The target was a DUF5753 domain-containing protein from Streptosporangiaceae.

Target sequence: MDNHRAVPLAVNEATVENDDKALVIVQRLLRERGVRSQRHHTISLGLFPGSEVTWPDRPMRSRLDRYPPELTVIDSGGRQDATVTMGLHSGCYLVSLREDPDPHTVPRKHPEKVVELILAARSECGS

Starting minibinder sequence: GKVTVRIEIANGRKDDRTREVIAELLRQAGKIVAKFPDEDVYVEIVVDVDEDGNATATIRIIFPN

Predicted starting complex, target first:
């Protein structure tokens, strides 16, 4: 969502796919609890003029960057309760809760604990 | 699954270069979306062309549920 404002670093496609697999698991568990969420993939495509032109127009060069996917948890009013990403080196879930901007770290093998954190935060903020 | 696409062009000039950028972006977006046939997908594409003629697009692919 707005996490791209922190200028996230581009990653290779294998990292995107691996991270997304972990986020899919959390999304499924949240869905089973009746909690809405969305996975977001962001791709930047740059098209640039080439150097000296040898055809009728300037040839285009392209650059495609992929960014780490994010899972956002949405409340009934459409506000974002939480954001889940994967740690760059650790591979752990990083869980940012709306009322606590310091991320929580959860081992990748325990996606259910990510769900527990999100549910607990939603209960404390409003019912 | 269902695919919904929204395209917005910001600060773009109306010329052949911008049309080429949009055409290439739609082609690339289509290739990416085609990899997820069983999921509902919302795709947002925002194109920006700067004063030097460099074009960038941010493609956001959203998987609800």
């Amino acid at each position: 969502m707005d996490n791209h404002r922190a200028v996230p670093l581009a990653v290779n496609e294998a990292t995107v796919e691996n991270d997304d697999k972990a986020l899919v698991i959390v999304q499924r568990l949240l869905r089973e609890r009746g909690v809405r969420s969305q996975r977001h993939h962001t791709i930047s495509l740059g098209l640039f003029p080439g150097s000296e032109v040898t055809w009728p127009d300037r040839p285009m060069r392209s650059r495609l960057d992929r960014y780490p996917p994010e899972l956002t948890v949405i409340d009934s009013g459409g506000r974002q309760d939480a954001t889940v990403t994967m740690g760059l080196h650790s591979g752990c879930y990083l869980v940012s809760l709306r009322e606590d901007p310091d991320p929580h770290t959860v081992p990748r093998k325990h996606p259910e604990k990510v769900v527990e954190l999100i549910l607990a935060a939603r209960s404390e903020c409003g019912s | 699954g269902k695919v919904t696409v929204r395209i917005e062009i910001a600060n773009g000039r109306k010329d052949d270069r911008t049309r080429e950028v949009i055409a290439e972006l739609l082609r690339q977006a289509g290739k990416i979306v085609a990899k997820f046939p069983d999921e509902d997908v919302y795709v947002e594409i925002v194109v920006d062309v700067d004063e030097d003629g460099n074009a960038t697009a941010t493609i956001r692919i959203i998987f609800p549920n």

All structures and effects described here were computed, and each verdict came from a prediction, not an assay.

## Glu39His/Asn65Tyr

The Glu39His/Asn65Tyr variant was predicted to bind about as tightly as the starting design, which remained the running best. Both positions lay in binder loops. Glu39 had formed a salt bridge with target Arg39, whereas the largely uncharged histidine found no lasting partner. Tyr65 kept the main-chain hydrogen bond to target Ser37, and added packing and a hydrogen bond from its backbone to target Arg31. Among other shifts, binder Lys35 lost its salt bridge to target Glu13. Gains and losses may have cancelled.

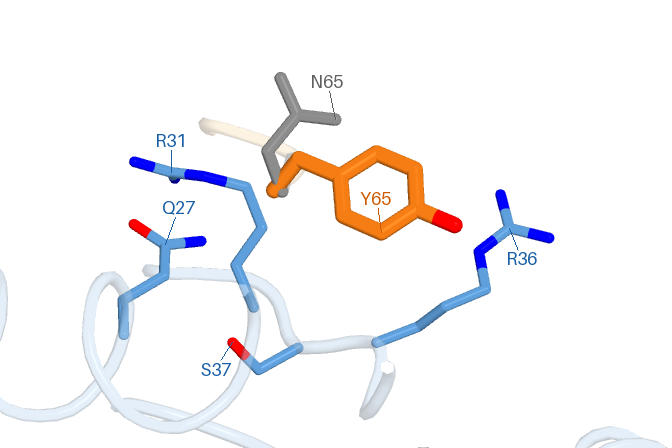
Asn65Tyr is shown with the old side chain in gray, the new one in orange, and target Gln27, Arg31, Arg36 and Ser37 in blue. These views use one predicted model apiece and draw its polar contacts as dashes; a bond that most other predictions lack is treated as absent in the text.

## Asn65Thr

For Asn65Thr, computed affinity showed no departure from the running best. Threonine made the same hydrogen bond to target Ser37 as asparagine had. That bond joined two backbones, which probably explained its indifference to the side chain. The replacement was not kept.

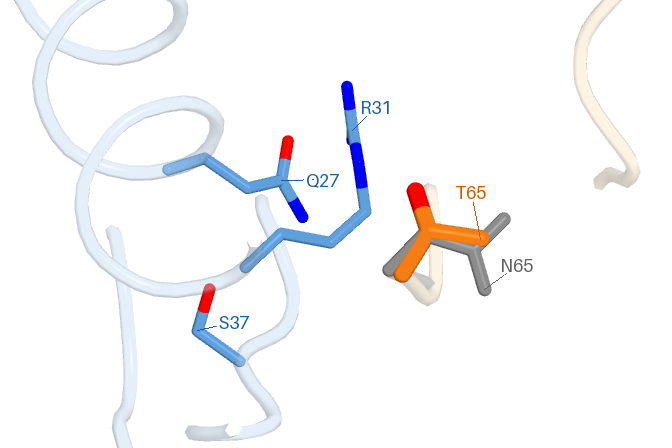
Asn65Thr is shown with target Gln27, Arg31 and Ser37.

## Arg17Asn/Glu20Pro

The predicted effect of Arg17Asn/Glu20Pro on binding was null, and the pair was set aside. In the binder's first helix, Arg17 had rested against target Pro49 and Met60, close to the like charge of target Arg58. Asn17 removed that charge but also gave up the packing. Binder Glu20 had touched target Met60, while Pro20 met target Trp55 instead. Any relief of repulsion may have been offset by lost packing or by proline's poor fit to helices.

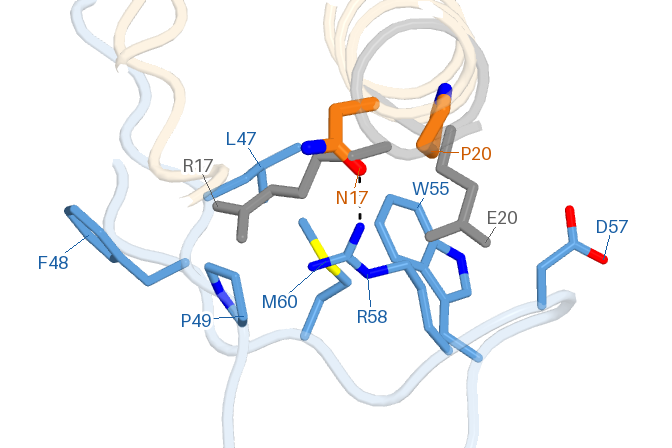
Arg17Asn/Glu20Pro is shown with target residues including Pro49, Trp55, Arg58 and Met60.

## Gly53Asp

Measured by prediction against the running best, the binding outcome for Gly53Asp was a gain. Glycine, in the binder's third strand, had only grazed target Leu47 and Pro49. Aspartate supplied a side chain that lay against Pro49, at the end of the target strand with which the binder paired. No salt bridge appeared, so the benefit plausibly came from added contact or a less flexible backbone. This variant became the running best.

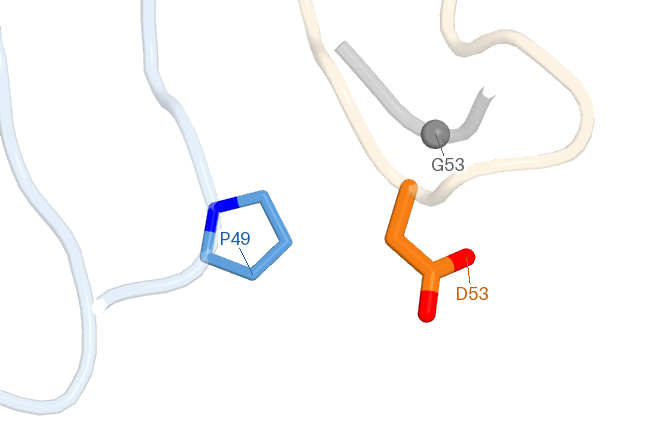
Gly53Asp is shown with target Pro49.

## Thr58Val

Thr58Val left the modelled stability of the complex unchanged and was not retained. Threonine in the binder's third strand had brushed target Thr42 and Ile43; valine brushed these and target Ser44. Both side chains are β-branched and suit a strand, and with so little contact, trading a hydroxyl for a methyl group apparently mattered little.

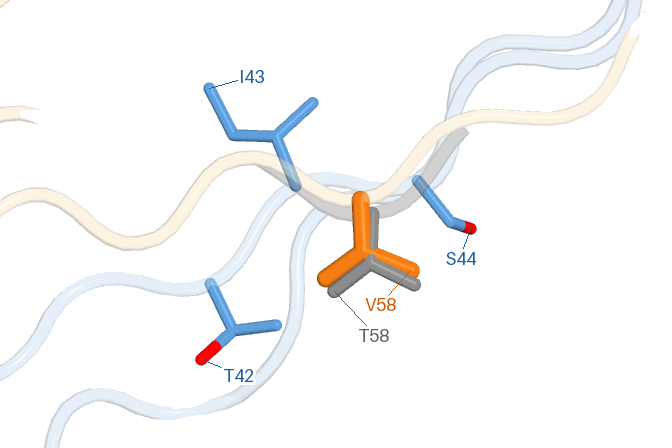
Thr58Val is shown with target Thr42, Ile43 and Ser44.

## Arg17Ile/Ile62Thr

With Arg17Ile/Ile62Thr in the binder, the complex was expected to be about as stable as before. In the running best, helix residue Arg17 only skimmed target Phe48, Pro49 and Met60, and isoleucine came just within reach of target Leu47. On the binder's third strand, Thr62 preserved the packing of Ile62 against target Gln38 and His40 and added a hydrogen bond to His40. This polar patch seemed to accept either side chain. Neither replacement was carried forward.

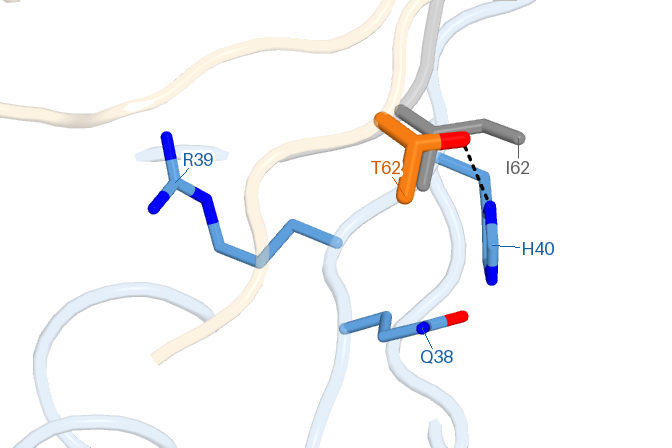
Ile62Thr is shown with target Gln38, Arg39 and His40.

## Leu25His/Ile59Val

The Leu25His/Ile59Val variant was predicted to bind far less tightly than the running best and was discarded. His25, in the binder's first helix, still met target Leu45, but set a polar ring against a hydrophobic side chain where leucine had been. Val59, in the third strand, kept the backbone hydrogen bond to target Ile43 but, being one carbon smaller, lost the packing against it. Both changes plausibly degraded the same nonpolar patch, although their shares could not be separated.

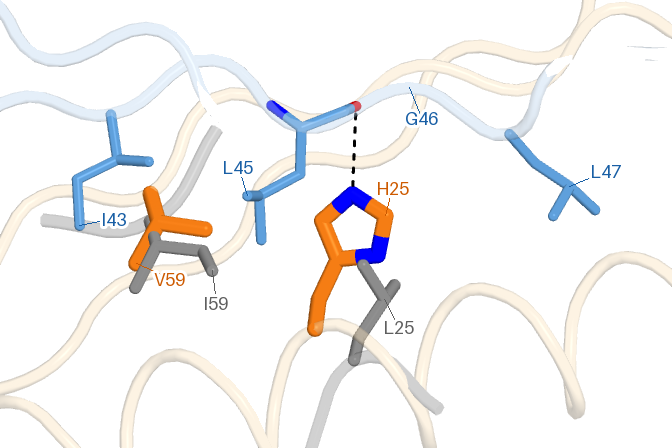
Leu25His/Ile59Val is shown with target Ile43, Leu45, Gly46 and Leu47.

## Glu39Gln

Computed affinity for Glu39Gln stayed level with the running best. The binder loop's salt bridge to target Arg39 became a hydrogen bond from the neutral amide to the same residue. A negative charge thus appeared dispensable here, consistent with the earlier histidine variant. The binder kept Glu39.

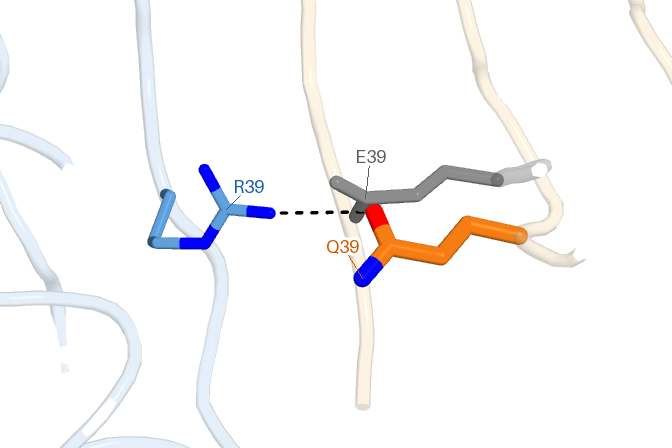
Glu39Gln is shown with target Arg39.

## Glu24Arg/Asn65Leu

Glu24Arg/Asn65Leu had no appreciable effect on predicted binding and was not kept. Binder Glu24, in the first helix, had lacked a stable partner. Arginine reached target Met60, while binder Val21 lost its contact with target Leu47 and binder Arg17 came near the like-charged target Arg58. At the binder's terminus, Asn65 had leaned on target Arg31 and bonded to the backbone of target Ser37; Leu65 exchanged both for a hydrogen bond from its backbone to Arg31. These trades seemed to balance.

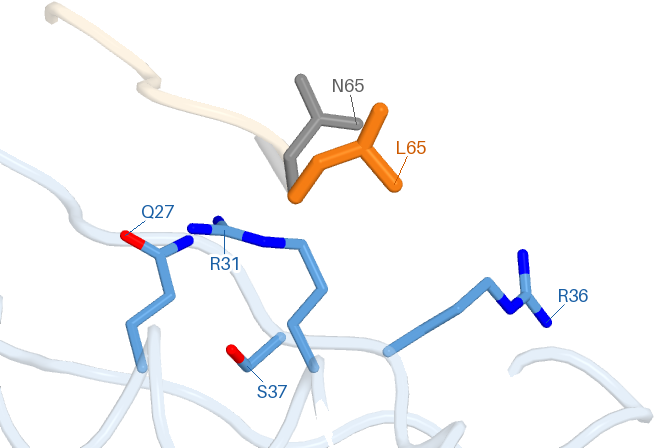
Asn65Leu is shown with target Gln27, Arg31, Arg36 and Ser37.

## Asn65Asp

Compared with the running best, the predicted binding outcome for Asn65Asp was a wash. The terminal aspartate left target Arg31 and settled against target Gln27, Arg36 and Ser37, keeping the main-chain bond to Ser37 and adding a hydrogen bond to that residue's backbone. Elsewhere, binder Ile32 gained contact with target Leu64, and binder Lys35 lost its salt bridge to target Glu13. The richer terminal contacts brought no net advantage, and the running best stood.

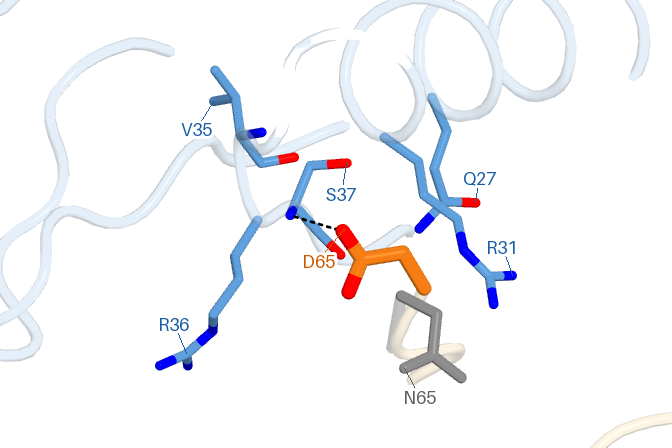
Asn65Asp is shown with target Gln27, Arg31, Val35, Arg36 and Ser37.

## Phe36Asn/Ala57Val

Phe36Asn/Ala57Val destabilized the modelled complex and was dropped. Binder loop residue Phe36 had scarcely reached target Asp20, whereas asparagine hydrogen-bonded to target Arg39. Val57 retained the third strand's backbone bond to target Leu45. The binder's helix contacts rearranged, however: among other changes, Ile32 moved from target Ile43 to His41, and Lys35 lost its salt bridge to target Glu13. Removing an aromatic ring or enlarging a strand residue may have altered how the helix sat, but neither was tested alone.

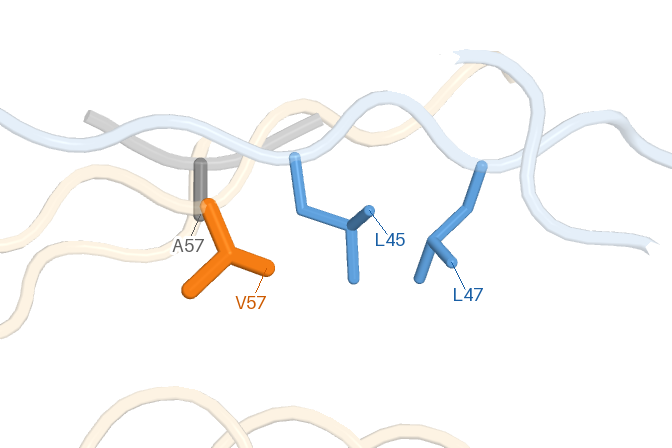
Ala57Val is shown with target Leu45 and Leu47.

## Ile61Val

Once the binder acquired Ile61Val, the complex was predicted to be about as stable as before. This third-strand position held target His41 through a hydrogen bond between backbones, which valine preserved. The missing carbon apparently contributed little to the interface, and the replacement was not adopted.

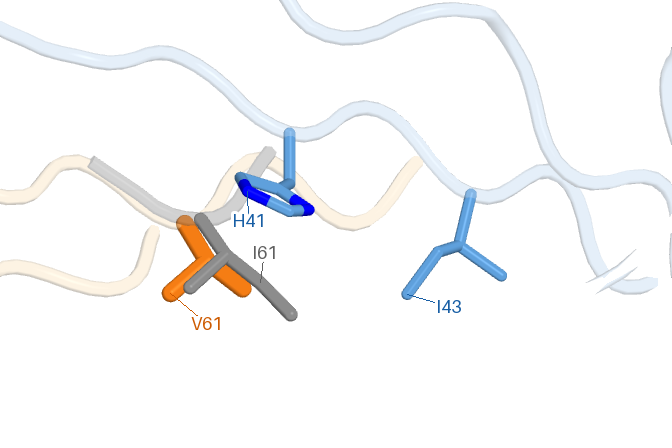
Ile61Val is shown with target His41 and Ile43.

## Ile61Asn

The Ile61Asn variant was predicted to bind about as tightly as the running best, which it did not displace. Even a polar side chain left the backbone bond to target His41 intact. Binder Ile59 lost its packing against target Ile43, while binder Glu20 gained contact with target Trp55 and binder Asn65 added hydrogen bonds to target Ser37. These may have compensated, or the lost packing may have been tolerable on its own.

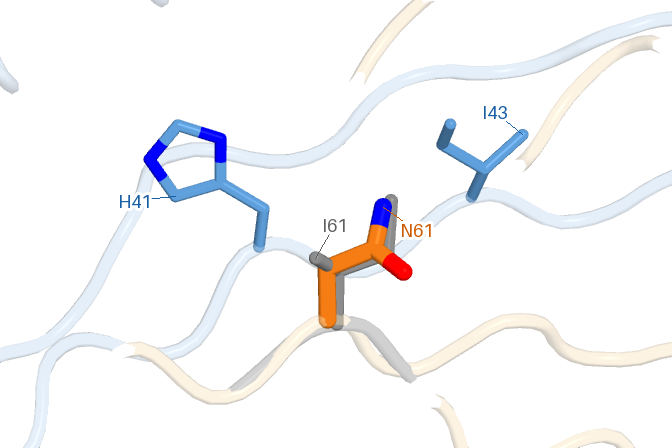
Ile61Asn is shown with target His41 and Ile43.

## Arg17Val

For Arg17Val, computed affinity improved over the running best. Arginine had made only glancing contact with target Phe48, Pro49 and Met60, and valine made no persistent contact at all, so the contacts did not explain the gain. Removing a positive charge from the binder helix near target Arg58 might have helped, yet asparagine and isoleucine had also removed it without benefit, each alongside a second replacement. Arg17Val joined Gly53Asp in the running best.

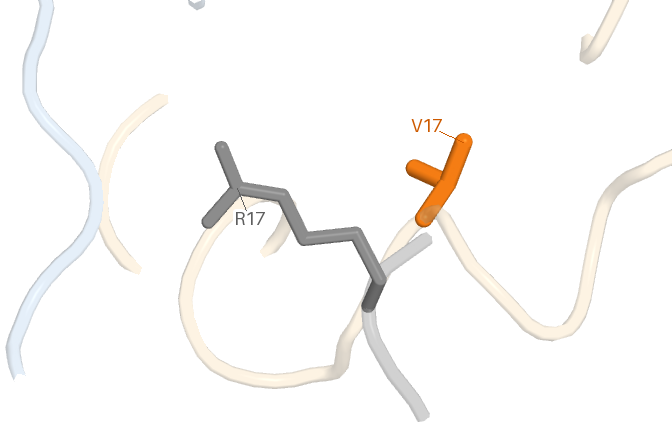
Arg17Val is shown with the old binder laid onto the new pose and no target residue near enough to draw.

## Ile32Ala

The effect of Ile32Ala on predicted binding was null. Isoleucine in the binder's first helix had packed against target Ile43 and Arg66, and the short alanine held neither. Binder Phe36 meanwhile gained contact with target His41, as did binder Asn54 with target Phe48, possibly making up the difference. Ile32 was retained, although its bulk did not appear essential.

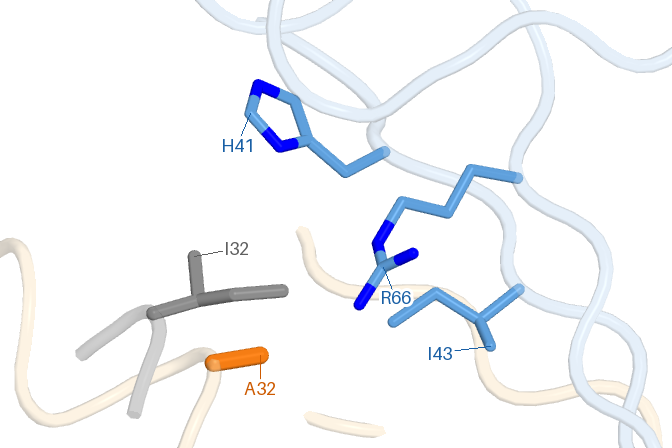
Ile32Ala is shown with target His41, Ile43 and Arg66.

## Leu25Tyr/Ile59Leu

Against the running best, the predicted binding outcome for Leu25Tyr/Ile59Leu was a large loss. The binder shifted on the target, and neither new residue held a steady contact. Position 25 lost its packing against target Leu45, and position 59 lost both its packing and its backbone bond to target Ile43. Tyrosine may have been too bulky, or leucine, which lacks isoleucine's β-branch, may have fitted the strand poorly. The pair was discarded with the cause unresolved.

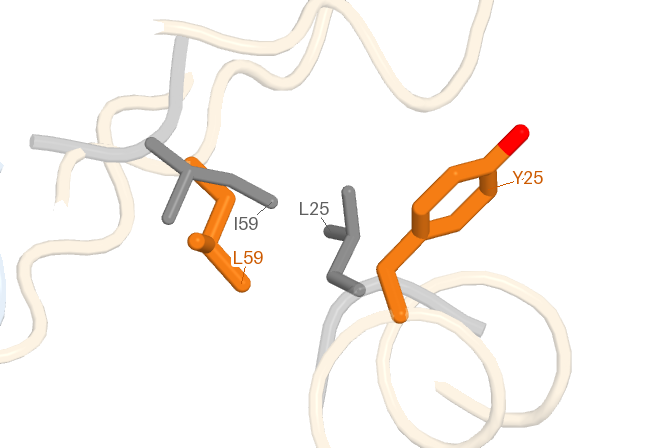
Leu25Tyr/Ile59Leu is shown with the old binder laid onto the new pose and no target residue near enough to draw.

## Leu25Ala/Asn65Asp

Leu25Ala/Asn65Asp stabilized the modelled complex, and both replacements entered the running best. Ala25 only grazed target Leu45, against which leucine had packed, but binder Ala57 now rested on that residue, and binder Asp53 regained contact with target Pro49. Asp65 kept asparagine's contacts with target Gln27, Arg36 and Ser37, left Arg31, and traded a hydrogen bond to the backbone of target Val35 for one to that of Ser37.

A smaller helix residue may have let the paired strands settle closer, which would fit the poor results of the variants bearing histidine or tyrosine there. Asn65Asp alone had been neutral, but in an earlier background, so the gain could not be assigned firmly to alanine.

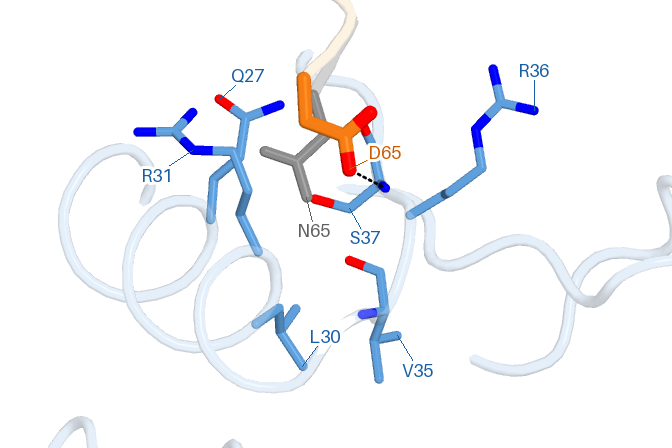
Asn65Asp is shown with target Gln27, Leu30, Arg31, Val35, Arg36 and Ser37.

## Thr56Trp

With Thr56Trp, the complex was expected to remain about as stable as before. Threonine in the binder's third strand had lightly touched target Leu45 and Gly46. The broad indole ring lay against target Gly46 and Phe48, but binder Asp53 lost its contact with target Pro49. One contact may simply have replaced another, and the variant was not kept.

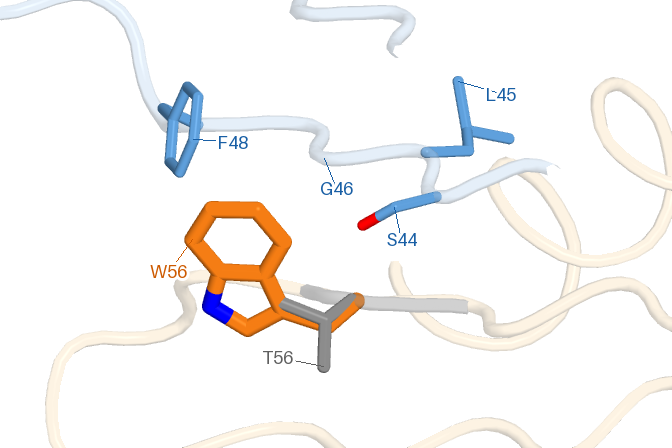
Thr56Trp is shown with target Ser44, Leu45, Gly46 and Phe48.

## The design and its interface

The best design overall carried Arg17Val/Leu25Ala/Gly53Asp/Asn65Asp. It was predicted to bind far better than the starting design, and its interface was modelled with confidence.

Final sequence: GKVTVRIEIANGRKDDVTREVIAEALRQAGKIVAKFPDEDVYVEIVVDVDEDDNATATIRIIFPD

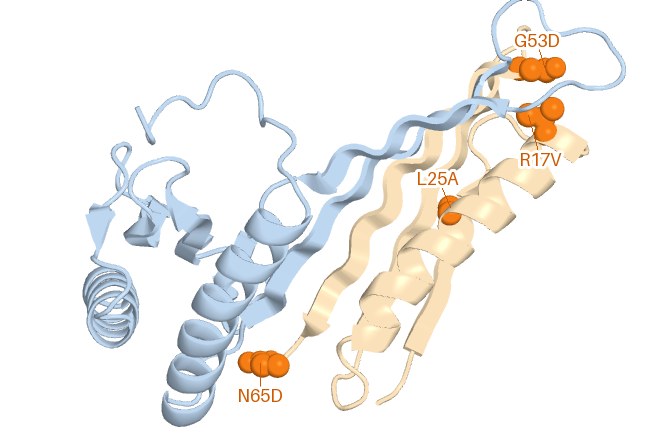
The whole final complex is shown with the target in pale blue, the binder in pale orange and the side chains that differ from the start as orange spheres.

The predictions favored a binder that paired with the target strand running from Ser37 to Pro49. Binder Ala55, Ala57, Ile59, Ile61, Phe63 and Asp65 made backbone hydrogen bonds to target Leu47, Leu45, Ile43, His41, Arg39 and Ser37, respectively. Nonpolar side chains covered the strand's hydrophobic stretch, with binder Val21 on target Leu47, Ala57 on Leu45 and Ile59 on Ile43, while the ring of binder Phe63 lay against target Arg39 and His41.

On the binder, the predictions preferred aspartate to glycine at position 53, valine to arginine at 17, and a small alanine at 25 together with aspartate at 65. Positions 32, 39, 56, 58, 61, 62 and 65 tolerated the replacements tried, and extra contacts there did not by themselves raise predicted affinity. The changes to avoid, each seen only as a pair, were a polar or bulky ring at 25 combined with replacement of Ile59 and, less severely, loss of Phe36 combined with a larger residue at 57.